# Substitutions in a minibinder against a thioesterase-like protein

The target was a fluoroacetyl-CoA-specific thioesterase-like domain-containing protein from Chloroflexota, or possibly one domain of it.

Target sequence: MPEITTGLTATRHLVVEGAALYSPTGQSEHSVLSSPAMIMEMEQASVDAVRDQLSDGETTVGFHVDVKHIAPAPAGKQVVTTATLIEITGKKLKFQVDTHCGDVLVGTGFHRRAIIRL

Starting minibinder, 71 residues: MTLDEFFKIAGYDSVEVLEDEGDTIRVRARNEEETVEFFGFRFMNYFFFYPASEPPGDGSYKLLLYPLNLR

Predicted complex (target, then binder):
């Protein structure tokens, strides 16, 4: 069975549309990627990064986010979110998470998850 | 997962619900170092909790993510 090791990584793609939209002005042409939707992509990328290395009966629970949303990603654009496992302490995992729109860093920070047994 | 079990994962010894209005909740969590009040709001299948002293702002998000169902 593969081990969970630092360096494990996963990437997700999301088109900024539908439920992922937020308009700061109320006008649809100003809609951008919402912070909660970005955070959910970061969470899911972290889940994906370790899924294949978990033992039967194990899952992870996210508990902590410390991120900055620093640039807009406009409606219709694709964002790419990457999570990388950078620390392991017992059953607790820390991921570096980044979201880009093309070359623009949209958001960055850390997400922590705990391994639990179902 | 219960709120007590979640806050233990997050590093607290206890949590007390102060107010629950459905889509928002206020709790007080304690450990040996601190007592922190959190405001929680629902987003999809999670409550996002932020410390009352550090609300989201200027693009900064320091949150606990309480899953309302396990997957």
């Amino acid at each position: 069975m593969p081990e969970i090791t630092t360096g494990l990584t996963a990437t997700r793609h999301l088109v900024v549309e539908g439920a992922a939209l937020y308009s700061p002005t109320g006008q649809s042409e100003h809609s951008v990627l919402s912070s909660p939707a970005m955070i959910m992509e970061m969470e899911q990328a972290s889940v994906d990064a370790v899924r294949d290395q978990l033992s039967d009966g194990e899952t992870t629970v996210g508990f902590h986010v410390d991120v900055k949303h620093i640039a807009p990603a406009p409606a219709g654009k694709q964002v790419v979110t990457t999570a990388t496992l950078i620390e392991i302490t017992g059953k607790k995992l820390k991921f570096q998470v980044d979201t880009h729109c093309g070359d623009v860093l949209v958001g960055t920070g850390f997400h922590r998850r705990a391994i639990i047994r179902l | 997962m219960t709120l007590d079990e979640f806050f233990k994962i997050a590093g607290y010894d206890s949590v007390e619900v102060l107010e629950d209005e459905g889509d928002t909740i206020r709790v007080r969590a304690r450990n040996e170092e601190e007592t922190v009040e959190f405001f929680g709001f629902r987003f999809m299948n999670y409550f996002f909790f932020y410390p009352a002293s550090e609300p989201p702002g200027d693009g900064s998000y320091k949150l606990l993510l309480y899953p309302l169902n396990l997957r």

The site centred on a target strand (Val61 to His69) and a neighbouring helix (Ser35 to Glu43). In the starting model, the binder's fifth strand paired with that strand through backbone hydrogen bonds. Its third and fourth strands covered the helix, while its first helix met target Phe63 and Lys92.

All structures and changes in binding were computed, not measured. Each trial modified the best design so far, called the reference, and was compared with it. Substitutions always refer to the binder.

## 1. Tyr61→Arg

Binder Tyr61, in the fifth strand, hydrogen-bonded to target Ser35, lay against Ile39 and His69, and paired its backbone with Val67. In the model, arginine appeared to leave the binder worse at binding, and it was not retained.

Arg61 kept both hydrogen bonds but lost target Ile39 and His69. A new salt bridge from binder Asp58 to target Lys68 apparently could not make up for the ring's packing.

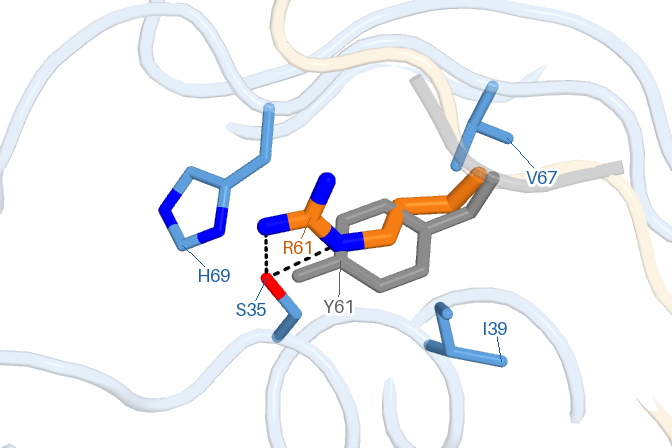
Tyr61→Arg with target Ser35, Ile39, Val67 and His69; the old side chain is gray, the new one orange and target residues blue. The close-ups each come from a single predicted structure, whose polar contacts are dashed; some don't hold up in repeat predictions, and the text doesn't count them.

## 2. Tyr61→Trp

The same tyrosine, lying against target Ser35, Ile39 and His69, became tryptophan. This rendered the binder more potent in the prediction, and the variant became the reference.

Trp61 preserved the hydrogen bonds and the contact with target Ile39, and exchanged His69 for Pro36. The larger ring probably covered the nonpolar face of the target helix more fully.

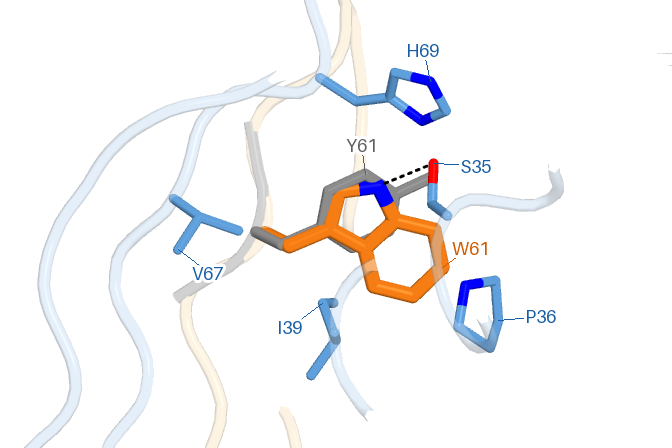
Tyr61→Trp with target Ser35, Pro36, Ile39, Val67 and His69.

## 3. Tyr46→His

Binder Tyr46, in the fourth strand, rested on target Met40 and Glu43 and hydrogen-bonded to the latter. Given histidine, the binder was predicted to bind better, and the substitution was carried forward.

His46 retained only target Met40 in this model, while binder Phe41 gained contact with target Pro36. A smaller ring may have fitted more easily against the helix, although the contacts did not clearly explain the gain.

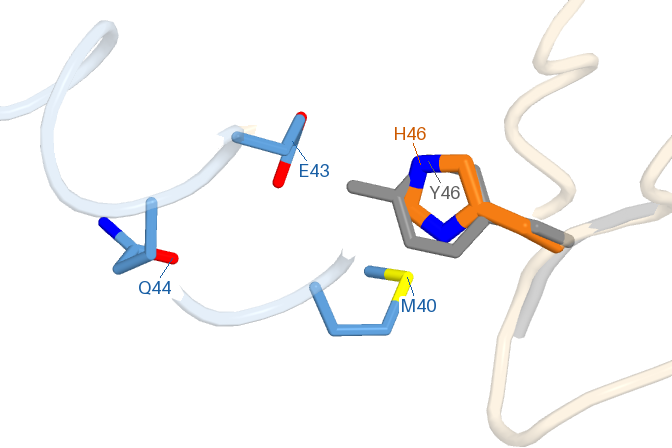
Tyr46→His with target Met40, Glu43 and Gln44.

## 4. Leu70→Ile

Leu70, in the binder's C-terminal tail, leaned on target Ile116. Scoring the isoleucine variant suggested essentially unchanged binding, so the reference stood. Ile70 only grazed target Thr59, Val61, Ile116 and Leu118, implying that the leucine's firmer contact had contributed little.

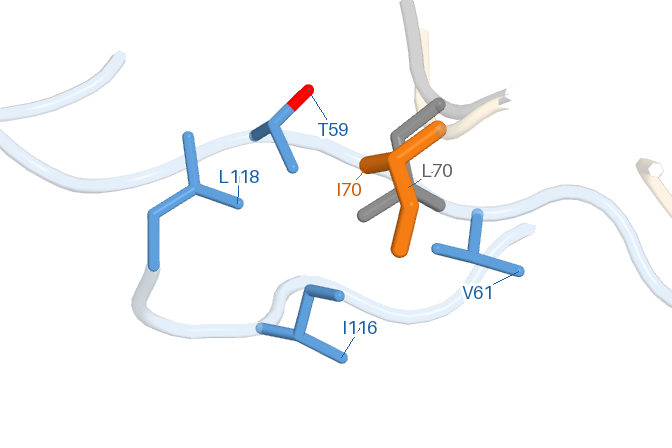
Leu70→Ile with target Thr59, Val61, Ile116 and Leu118.

## 5. Gly11→Asp/Phe48→Met/Ser60→Asn

In the binder, loop residue Gly11 had no steady partner, fourth-strand Phe48 covered target Pro36, Ile39 and Met40, and fifth-strand Ser60 touched target Lys68. Once all three were replaced, the modelled binder became neither tighter nor weaker, and the set was not adopted.

Asp11 formed a salt bridge with target Lys92, Met48 lost target Ile39, and Asn60 stayed against target Lys68. The effects could have been small or could have cancelled.

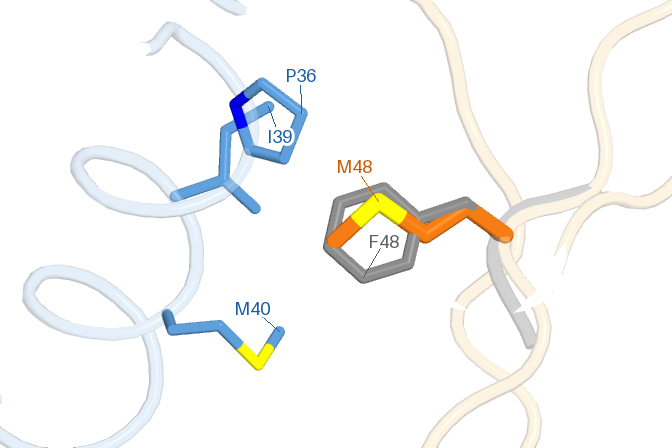
Phe48→Met with target Pro36, Ile39 and Met40.

## 6. Phe48→Met

Binder Phe48, which covered target Pro36, Ile39 and Met40, was next replaced alone. In the model, methionine appeared to leave binding no better or worse, and phenylalanine stayed. Met48 again lost target Ile39, but its flexible nonpolar chain seemed an adequate cover for Pro36 and Met40.

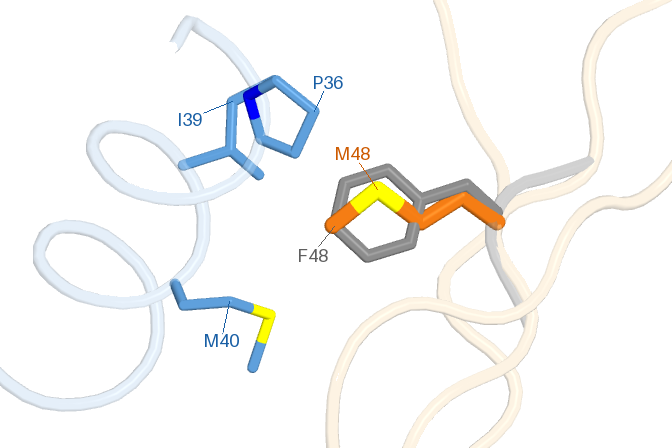
Phe48→Met alone, with target Pro36, Ile39 and Met40.

## 7. Gly11→Asp

Binder Gly11, which lacked a steady target contact, was also replaced alone. Aspartate rendered the binder neither more nor less potent in the prediction and was not adopted here.

The salt bridge to target Lys92 reappeared, while binder Phe41 lost target Pro36. Charge pairs must compete with water, which may explain why this one brought no net benefit.

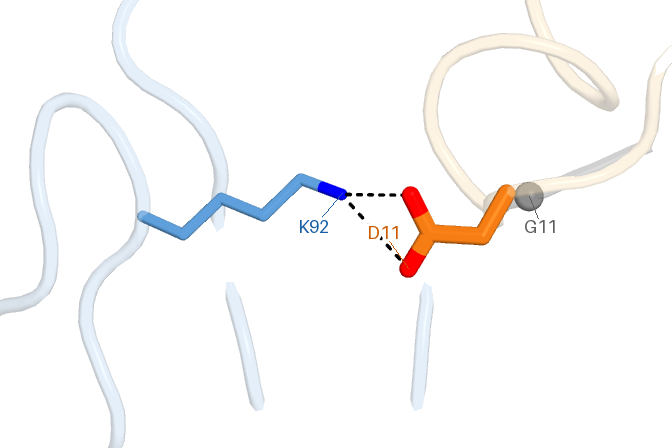
Gly11→Asp with target Lys92.

## 8. Arg71→Thr

The binder's terminal Arg71 made a salt bridge with target Glu43, a hydrogen bond to Gln44 and a backbone hydrogen bond to Thr59. Given threonine, the binder was expected to bind about the same, and the reference was kept. Only the backbone bond survived, suggesting that the side-chain interactions of this probably mobile terminus mattered little.

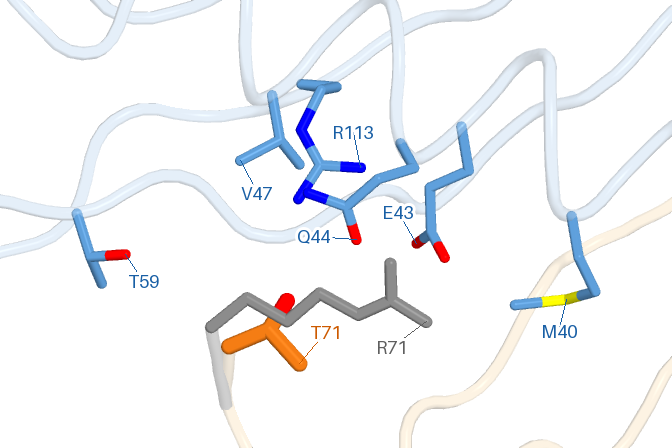
Arg71→Thr with nearby target residues, including Glu43, Gln44 and Thr59.

## 9. Gly11→Asp/Met44→Arg/Phe47→Leu

Binder Met44, in a loop, touched target Met40, whereas binder Gly11 and fourth-strand Phe47 had no steady target contact. Once the three substitutions were introduced, the design became a tighter binder in the model, and all were carried forward.

Asp11 paired with target Lys92, Arg44 brushed target Ala19, Ala20, Ala37 and Met40, and Leu47 found no steady partner. These contacts did not explain the gain. Since Asp11 alone had been neutral, one or both of the others probably contributed, perhaps in concert with it.

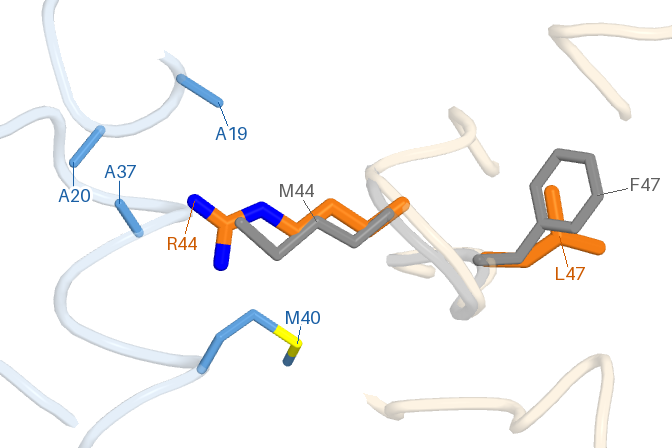
Met44→Arg/Phe47→Leu with target Ala19, Ala20, Ala37 and Met40.

## 10. Ser53→Asp

Ser53 lay in a binder loop with no steady target contact. Scoring the aspartate variant suggested unchanged binding, and it was set aside. Asp53 likewise made no contact, so its charge was presumably too distant to matter.

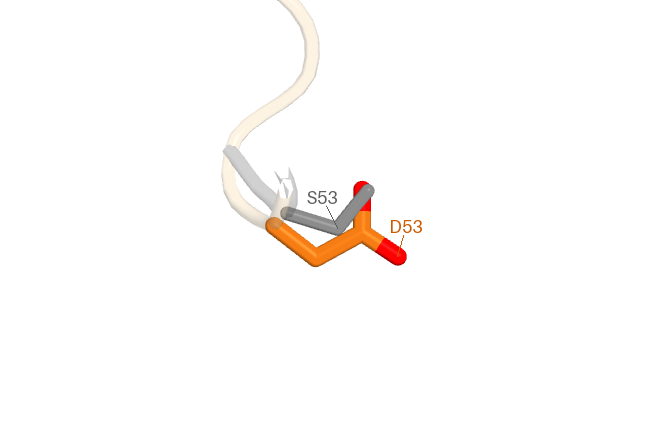
Ser53→Asp, with no target residue close enough to be drawn.

## 11. Leu64→Val

Binder Leu64, in the fifth strand, lay against target His64. With valine introduced, the design became a weaker binder in the prediction, and leucine stayed.

Val64 lost target His64 and only skimmed Phe63, while contacts shifted around the binder's first helix. The shorter, β-branched side chain probably could not reach the histidine.

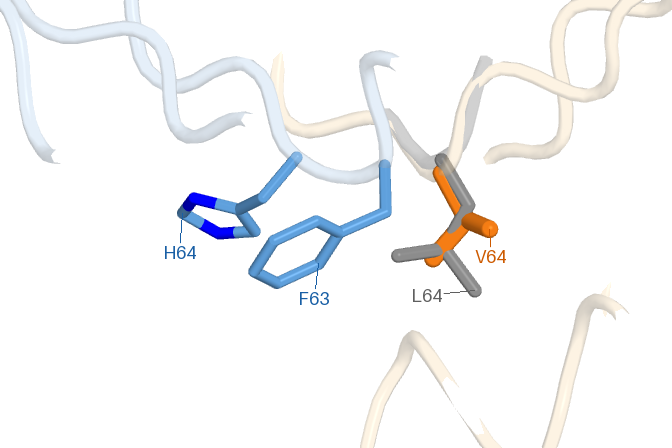
Leu64→Val with target Phe63 and His64.

## 12. Leu64→Ile

The same leucine, the partner of target His64, was exchanged for its isomer. In the model, isoleucine appeared to leave the binder worse at binding, and it was discarded.

Ile64 met target Phe63 instead of His64, and binder Leu65 lost its backbone hydrogen bond to target Phe63. Together with the valine result, this suggested that β-branching suited the position poorly, even at equal size.

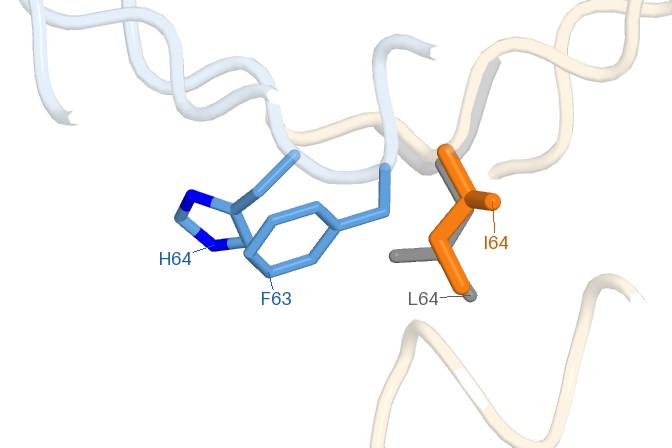
Leu64→Ile with target Phe63 and His64.

## 13. Leu70→Met

In the current reference, the binder's tail residue Leu70 made only glancing contact with target Ile116. Methionine left the predicted potency about the same and was not retained. Met70 had no steady target contact, consistent with there being little to lose here.

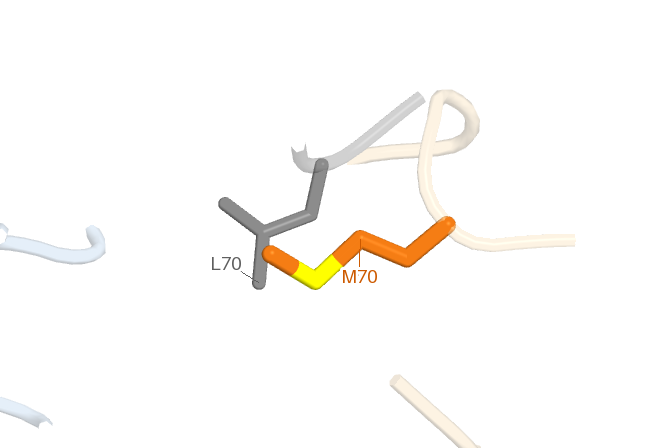
Leu70→Met, with the old binder laid onto the new pose and no target residue close enough to be drawn.

## 14. Ile9→Thr/Ser60→Thr/Leu70→His

Ile9, in the binder's first helix, touched target Phe63 and made a backbone hydrogen bond to Lys92. Binder Ser60 met target Lys68, and binder Leu70 grazed target Ile116. Given all three substitutions, the binder was predicted to bind worse, and the reference stood.

Thr9 kept both contacts, Thr60 only brushed target Val67 and Lys68, and His70 had no steady partner. A more polar residue against target Phe63 may have been costly, but no substitution was isolated.

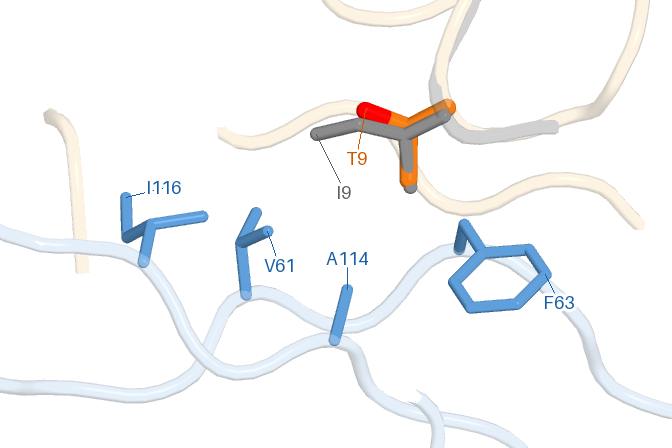
Ile9→Thr with target Val61, Phe63, Ala114 and Ile116.

## 15. Leu70→Phe

Binder Leu70, still just reaching target Ile116, became phenylalanine. Scoring suggested unchanged binding, so leucine remained. Phe70 settled against target Thr59, Val61, Ile116 and Leu118, but the added packing may have been offset by the cost of ordering the tail.

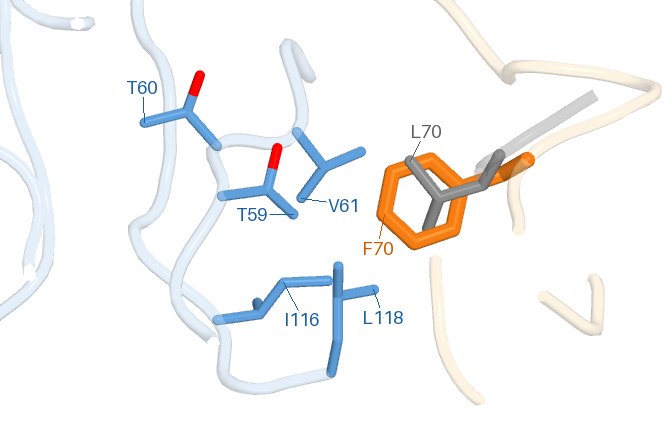
Leu70→Phe with target Thr59, Thr60, Val61, Ile116 and Leu118.

## 16. Ile9→Thr/Trp61→Tyr/Leu63→Val

Binder Ile9 met target Phe63 and Lys92, and binder Trp61 covered target Ser35, Pro36 and Ile39. Binder Leu63, in the fifth strand, held target Val65 through packing and backbone pairing. Once all three were replaced, the design became a far weaker binder in the model and was discarded.

Thr9 and Val63 kept their partners, whereas Tyr61 lost target Pro36. Three smaller side chains may together have loosened the interface, although their shares could not be separated here.

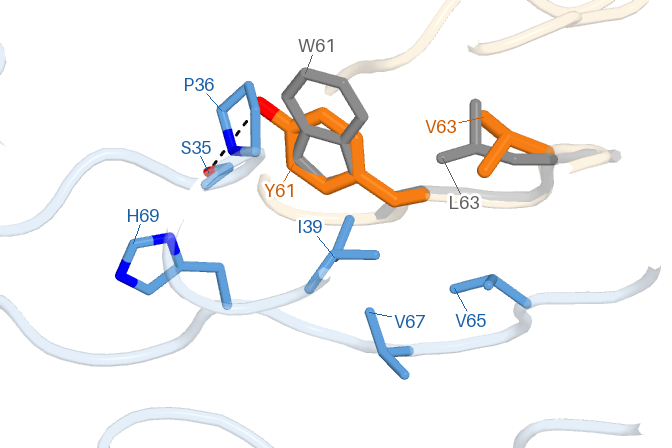
Trp61→Tyr/Leu63→Val with target Ser35, Pro36, Ile39, Val65, Val67 and His69.

## 17. Ile9→Tyr

Binder Ile9, beside target Phe63 and Lys92, was replaced alone. In the model, tyrosine appeared to leave the binder worse at binding, and isoleucine was kept.

Tyr9 preserved both contacts and added target Val61, Ala114 and Ile116, so lost contacts did not explain the result. The bulky ring may have crowded the site or buried its hydroxyl unfavourably.

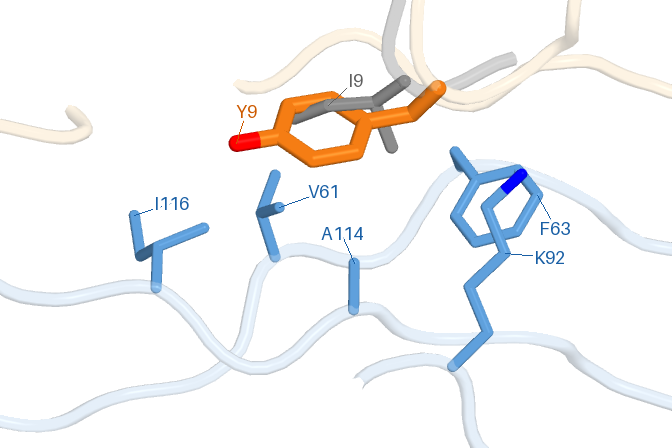
Ile9→Tyr with target Val61, Phe63, Lys92, Ala114 and Ile116.

## 18. His46→Tyr/Lys62→Asn/Leu65→Ile

Binder His46 touched target Met40 and, in this reference, hydrogen-bonded to Glu43. In the binder's fifth strand, Lys62 lay against target Asp66, while Leu65 contacted target Ile39, Met40, Glu43 and Val65. The three substitutions rendered the binder less potent in the prediction and were not retained.

Tyr46 kept the histidine's partners, Asn62 traded target Asp66 for a hydrogen bond to His64, and Ile65 shifted from target Ile39 and Met40 towards Gly62 and Phe63. Reversing trial 3 and thinning the packing on the target helix could both have contributed.

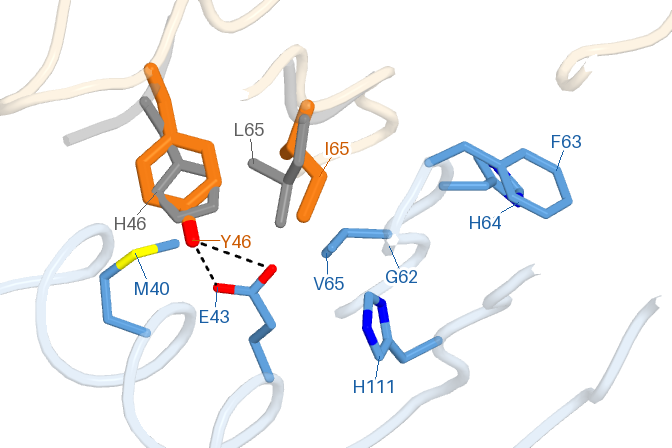
Leu65→Ile/His46→Tyr with nearby target residues, including Met40, Glu43, Gly62, Phe63 and Val65.

## 19. Trp61→Tyr

Binder Trp61, lying over target Ser35, Pro36 and Ile39, was returned to tyrosine. Given this substitution alone, the binder was predicted to bind worse, and tryptophan stayed.

Tyr61 kept the hydrogen bonds to target Ser35 and Val67 but lost Pro36, supporting the inference that the larger ring's reach mattered. The decline was smaller than in trial 16, suggesting that the other substitutions there had added to the loss.

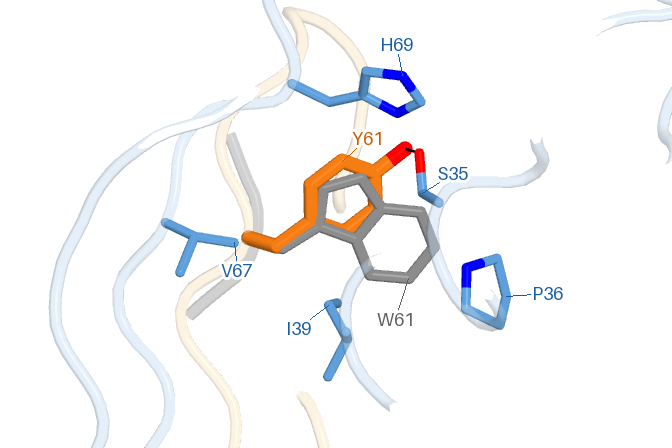
Trp61→Tyr with target Ser35, Pro36, Ile39, Val67 and His69.

## Final design

The best design came from trial 9 and carried Gly11→Asp/Met44→Arg/Tyr46→His/Phe47→Leu/Tyr61→Trp. It was predicted to bind far better than the starting design, and its interface was modelled with confidence.

Final sequence: MTLDEFFKIADYDSVEVLEDEGDTIRVRARNEEETVEFFGFRFRNHLFFYPASEPPGDGSWKLLLYPLNLR

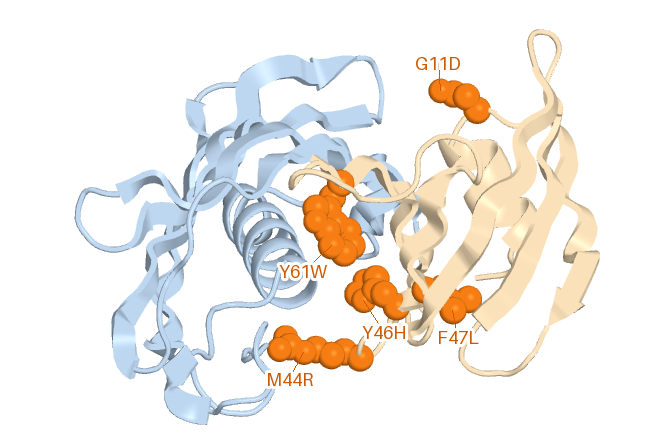
The final complex, with the target pale blue, the binder pale orange and side chains that differ from the start as orange spheres.

## What the target wanted from a binder

The predictions favoured a binder strand paired with the backbone of target Phe63, Val65, Val67 and His69, together with nonpolar cover for target Pro36, Ile39 and Met40. Binder position 61 did best with tryptophan, which reached across the helix while hydrogen-bonding to target Ser35. Position 64 favoured leucine against target His64, and position 46 favoured histidine over tyrosine beside target Met40 and Glu43.

Binder Phe43, Phe48 and Leu65 completed the cover on the helix, with methionine tolerated at 48, while binder Phe6 and Ile9 supplied nonpolar contact with target Phe63. Binder Asp11, Arg44 and Leu47 were favoured as a set, with individual roles unresolved.

The predictions argued against arginine or tyrosine at binder position 61, β-branched residues at 64 and tyrosine at 9. Threonine at 9, valine at 63 and isoleucine at 65 were suspect, but were tested only in combinations. Substitutions at 53, 70 and 71 made little difference. Overall, predicted binding responded more to side-chain shape in the centre of the interface than to added salt bridges or packing at its edge.